The binding site on ribosome maturation factor RimM poses a problem of charge. It is rich in arginine and lysine, interspersed with hydrophobic side chains and a glutamate. Covering a charged group strips away its water, so a binder has to offer a suitable partner in return while also fitting the nonpolar surface nearby.

The target sequence is: MKCEFVPVGRIVGVHGIRGELRVLPLEGGADFLSGFKTFYLDGQAAVPAACRVHKGMALLKLEGVEDRTAAEALRGKELLVRRGDARLPAGEYFDAELLGLDVYDGETGDCVGELVRVDRYPASKVYTVRGVKEFLVPAVKDAFILGVDLENNRMDIRMWEGLAE

The starting binder is a nanobody (VHH): QVKLEESGGGLVQAGGSLRLSCAASGSTSGIDEMGWFRQAPGKEREFVADIEFDDGEIYYADSVKGRFTIYRDNYKNTVYLQMNSLKPEDTAVYYCNADFFAIGKQYWGQGTQVTVSS

Residues are numbered sequentially along each chain, not by an antibody scheme. All structures and outcomes here are computed rather than measured, and real binding may differ.

## Candidate 1: position 33

The first change puts leucine in place of the binder's Glu33, a CDR1 residue that forms salt bridges with target Arg22 and Arg68. Applied to this binder, it is predicted to be highly beneficial for binding.

Leu33 only grazes Arg22, while binder Glu57 gains a hydrogen bond to target His15 and binder Tyr59 settles against the same histidine. Both arginines have other acidic partners, so Glu33 may cost more to bury than its salt bridges repay. This candidate becomes the parent sequence, on which further changes are made.

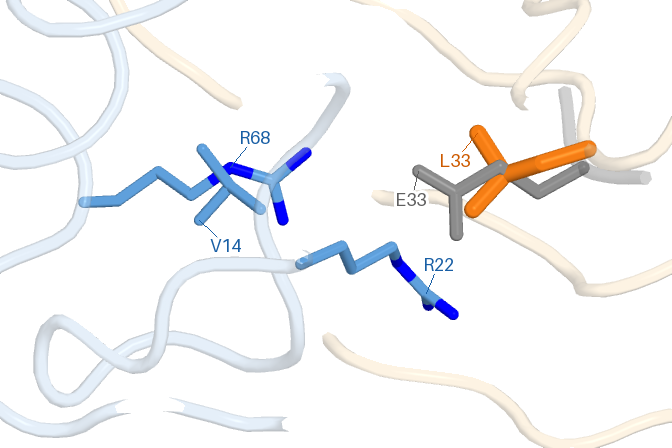
Leucine (orange) in place of Glu33 (gray), with target Val14, Arg22 and Arg68 in blue. Only one of the repeated predictions is pictured each time, with dashes for its possible hydrogen bonds; the discussion ignores those that don't recur across predictions.

## Candidate 2: position 102

A change is made in the binder's CDR3: arginine in place of Ala102, which lightly brushes target Leu24. The predicted outcome is essentially unchanged binding.

Despite its length, arginine makes the same marginal contact and finds no charged partner. The parent sequence keeps alanine.

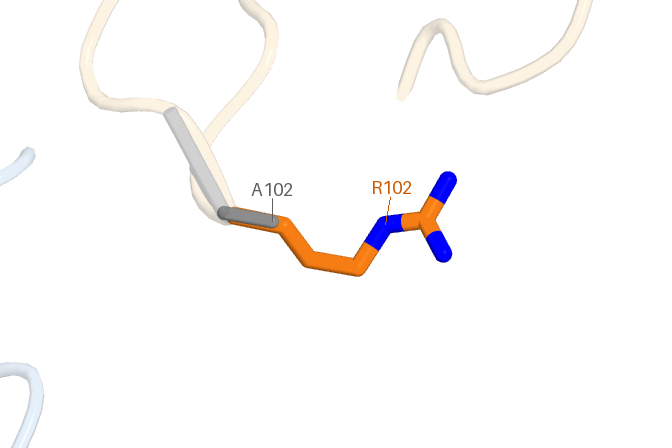
Arginine in place of Ala102, with no target residue near enough to be drawn.

## Candidate 3: position 106

Binder Gln106, in CDR3, lies against target Arg75 and hydrogen-bonds to it. With arginine in place of Gln106, the modelled complex seems more tightly bound.

Arg106 still rests on Arg75 and adds a salt bridge to Glu72, on a target helix. Binder Phe101 also gains contact with target Val12. The new charge pair probably outweighs the repulsion between the neighboring arginines. Arg106 joins Leu33 in the parent sequence.

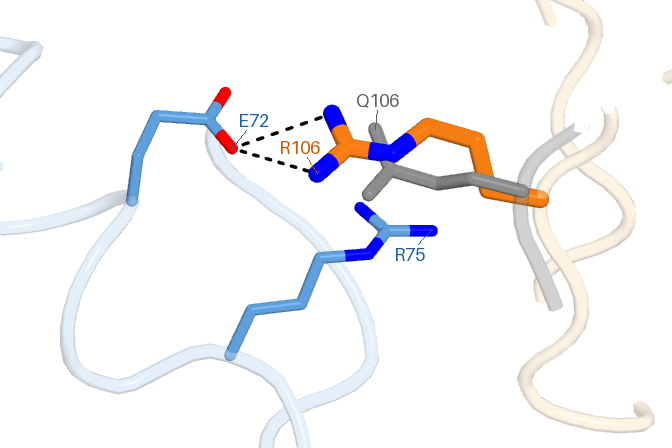
Arginine in place of Gln106, with target Glu72 and Arg75.

## Candidate 4: position 50

Binder Asp50, in CDR2, forms a salt bridge with target Arg68. Serine in place of Asp50 is predicted to be strongly detrimental to binding.

The neutral serine hardly reaches Arg68. Elsewhere, binder Arg106 now sits near the like charge of Arg68, and binder Asp99 loses its salt bridge to target Arg75. Leaving Arg68 without its counter-charge appears to upset the wider network, and Asp50 stays.

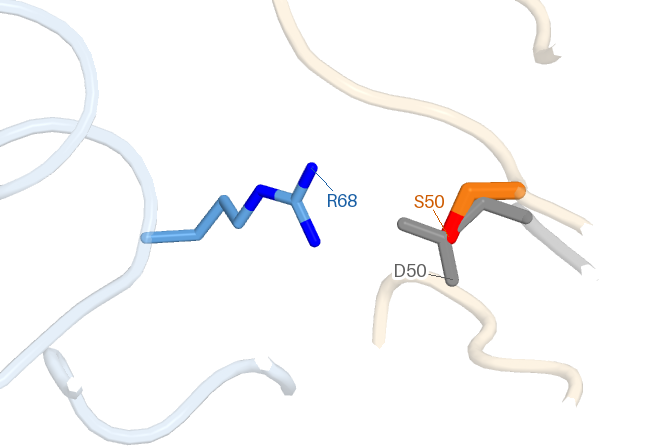
Serine in place of Asp50, with target Arg68.

## Candidate 5: position 50

Another change removes the same salt bridge to target Arg68: glycine in place of Asp50. The expected outcome for binding is a steep decline.

This binder cannot be placed reliably on the target, so its contacts cannot be read. Glycine and serine both lack the carboxylate, which points to lost charge as the common cause. The parent sequence is retained.

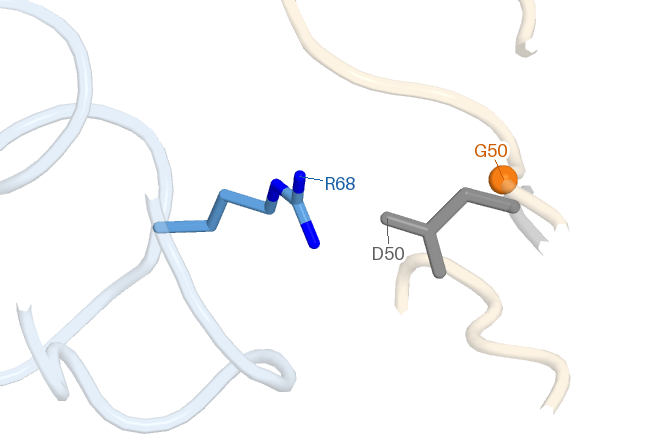
Glycine in place of Asp50, with target Arg68.

## Candidate 6: position 59

Binder Tyr59, in CDR2, rests against His15 and Gly16 in a target loop. With threonine in place of Tyr59, the computed complex seems about as tightly bound.

Threonine keeps the contact with Gly16, and binder Glu57 now leans on His15, perhaps making up for the missing ring. The change is not carried forward.

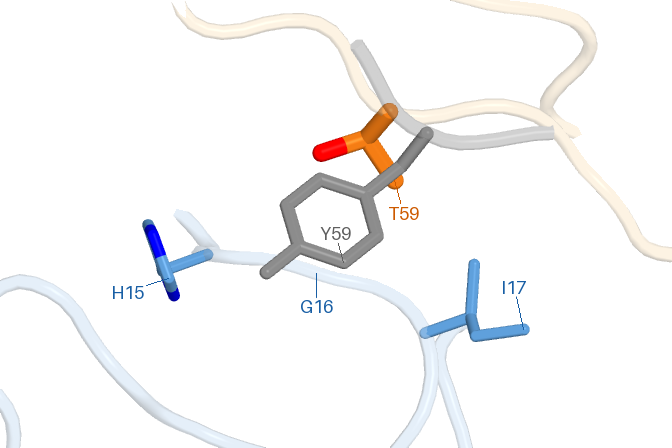
Threonine in place of Tyr59, with target His15, Gly16 and Ile17.

## Candidate 7: position 59

Asparagine in place of Tyr59 exchanges the ring beside target His15 and Gly16 for a small amide. This is predicted to be neutral for binding.

As with threonine, the Gly16 contact survives and binder Glu57 presses against His15, suggesting that this loop does not need an aromatic partner. The parent sequence stays as it is.

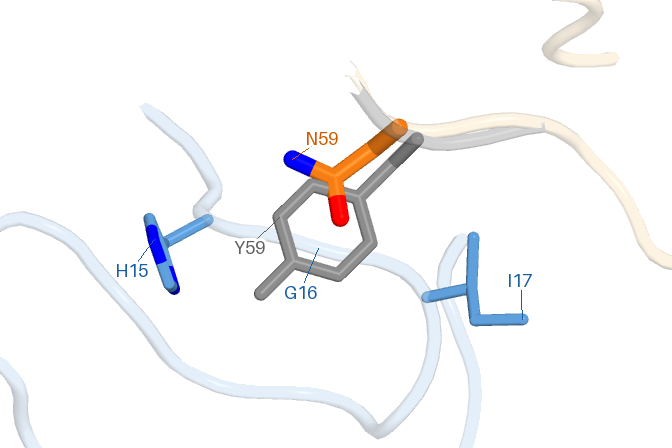
Asparagine in place of Tyr59, with target His15, Gly16 and Ile17.

## Candidate 8: position 102

The binder receives methionine in place of Ala102, which sits just within reach of target Leu24. Predicted binding remains about the same.

Methionine does nestle against Leu24, a reasonable hydrophobic match. The cost of ordering its flexible chain may cancel the gain, and alanine is kept.

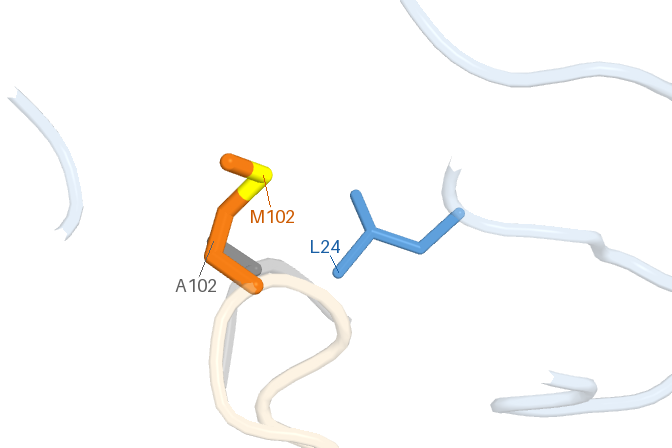
Methionine in place of Ala102, with target Leu24.

## Candidate 9: position 59

Glutamine in place of Tyr59 puts a longer amide where the ring meets target His15 and Gly16. The modelled complex seems about as tightly bound as with the parent sequence.

Glutamine contacts only Gly16, and this time binder Glu57 gains nothing. The ring's contact with His15 may therefore be worth little, with no compensation needed. Tyr59 remains.

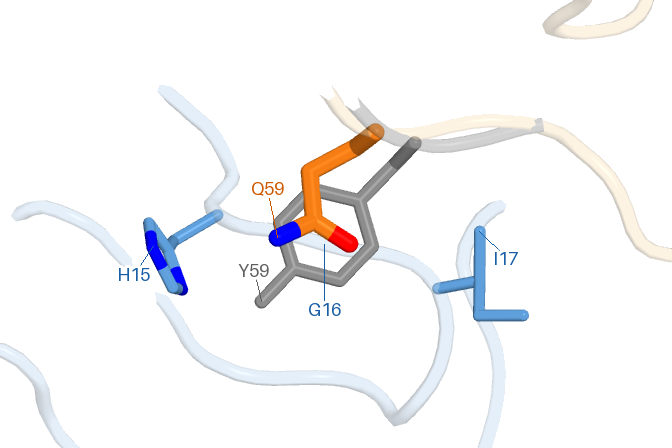
Glutamine in place of Tyr59, with target His15, Gly16 and Ile17.

## Candidate 10: position 59

Serine in place of Tyr59 removes most of the bulk facing target His15 and Gly16. Applied to this binder, it is predicted to have little effect on binding.

Serine merely skims Gly16, while binder Glu57 again lies against His15. Tolerance of so small a residue suggests that this side chain contributes little. The change is not adopted.

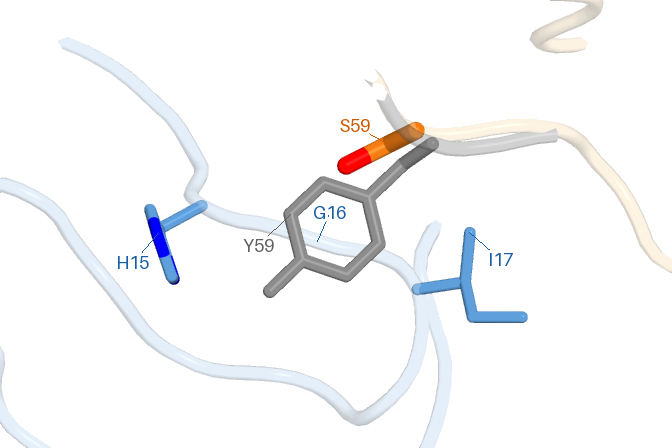
Serine in place of Tyr59, with target His15, Gly16 and Ile17.

## Candidate 11: position 104

A change is made in CDR3: isoleucine in place of Gly104, which has only faint contact with target Val12. The predicted outcome for binding is a decline.

Isoleucine sits against target Arg10, Val12 and Leu24, so the contacts do not explain the result. The loop may need a backbone shape that comes easily to glycine but strains a branched residue. The parent sequence keeps Gly104.

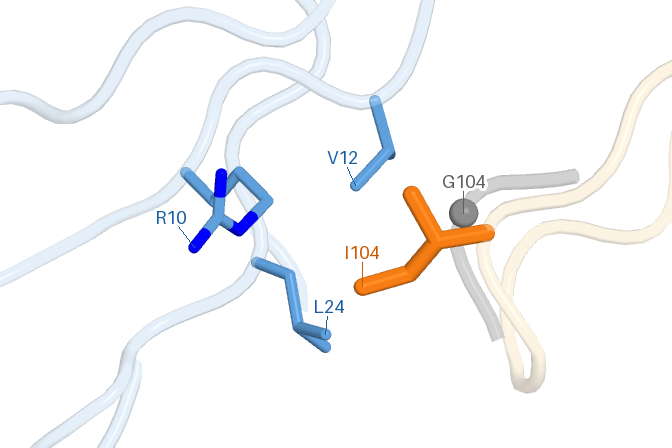
Isoleucine in place of Gly104, with target Arg10, Val12 and Leu24.

## Candidate 12: position 101

Binder Phe101, in CDR3, covers Val12, Arg22 and Met57 on the target's strands. With methionine in place of Phe101, the computed complex seems more loosely bound.

Methionine holds on to Arg22 and Met57 but loses Val12. A broad, rigid ring probably spans this patch better than a slender chain, even though both are hydrophobic. Phe101 is retained.

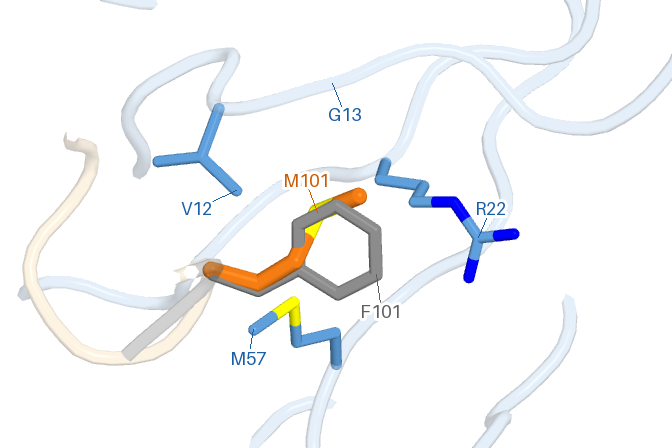
Methionine in place of Phe101, with target Val12, Gly13, Arg22 and Met57.

## Candidate 13: position 106

Binder Arg106 pairs with target Glu72 and lies along target Arg75. Tyrosine in place of Arg106 is predicted to be detrimental to binding.

Tyrosine preserves the Arg75 contact and removes the repulsion, but gives up the salt bridge. Both tyrosine and glutamine touch Arg75 and trail arginine, so pairing with Glu72 is the likely difference. Arg106 stays.

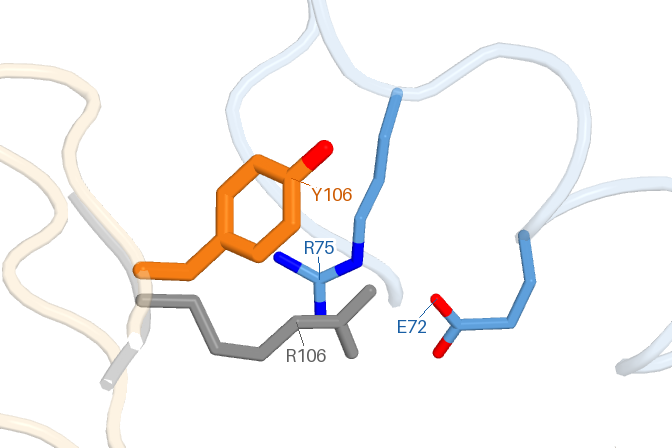
Tyrosine in place of Arg106, with target Glu72 and Arg75.

## Candidate 14: position 99

The binder receives tyrosine in place of Asp99, the CDR3 residue that forms a salt bridge with target Arg75. Expected binding falls sharply.

The predicted arrangement of the complex is too uncertain to assign contacts. Loss of the charge, crowding by the ring, or both could be responsible. The parent sequence keeps Asp99.

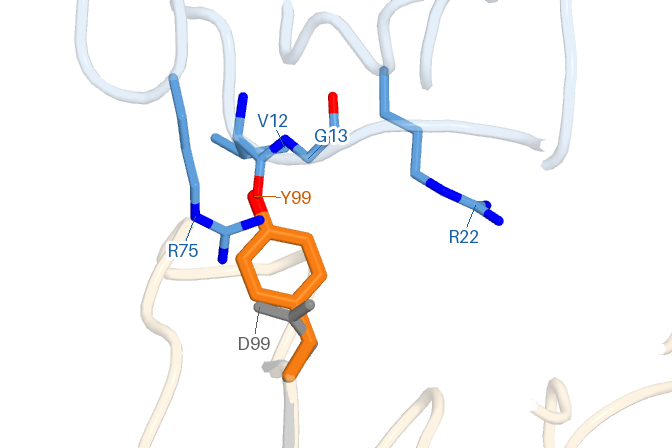
Tyrosine in place of Asp99, laid onto the pose of the parent sequence, with target Val12, Gly13, Arg22 and Arg75.

## Candidate 15: position 102

Arginine in place of Ala102 is tried again, now with Arg106 in the binder and the alanine still just grazing target Leu24. The modelled complex seems about as tightly bound as before.

Arg102 makes only glancing contact with target Leu24 and Pro122, consistent with a position at the rim of the interface. Alanine remains.

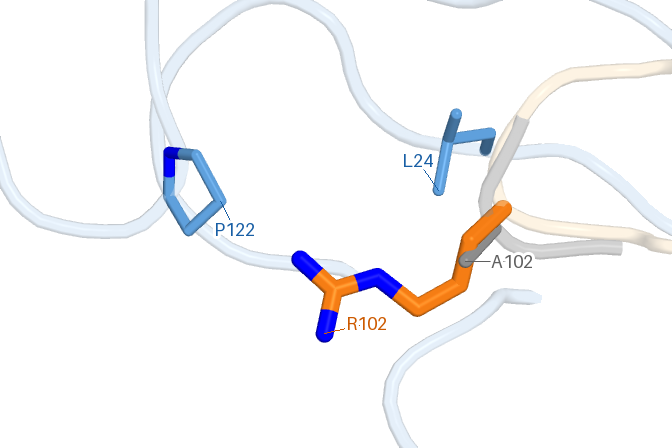
Arginine in place of Ala102, with target Leu24 and Pro122.

## What the predictions favor

The best design overall is candidate 3, with leucine in place of Glu33 and arginine in place of Gln106. It is predicted to bind far better than the starting nanobody, and its interface is modelled with confidence.

Its sequence is: QVKLEESGGGLVQAGGSLRLSCAASGSTSGIDLMGWFRQAPGKEREFVADIEFDDGEIYYADSVKGRFTIYRDNYKNTVYLQMNSLKPEDTAVYYCNADFFAIGKRYWGQGTQVTVSS

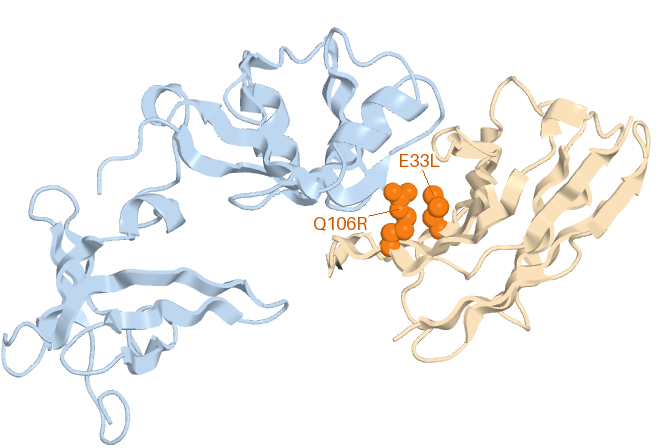
The whole final complex, with the target in pale blue, the binder in pale orange, and Leu33 and Arg106 as orange spheres.

The predictions favor well-placed acids on the binder, most clearly Asp50 facing target Arg68 and Asp99 facing target Arg75. Further salt bridges, whose importance is untested, link binder Glu52 to target Arg22 and Lys55, binder Asp54 and Asp55 to target Lys55, and binder Asp62 to target Arg18. Yet this basic site does not reward acid everywhere: leucine is much preferred to glutamate at binder position 33, and position 106 does best with a positive side chain that reaches target Glu72.

For packing, the predictions favor an aromatic ring at binder position 101, over target Val12, Arg22 and Met57. Binder positions 59 and 102 accept every substitution tried, without clear benefit. The changes to avoid are removing the acid at 50 or 99, giving up the ring at 101 or the charge at 106, and putting a bulky residue such as isoleucine in place of Gly104.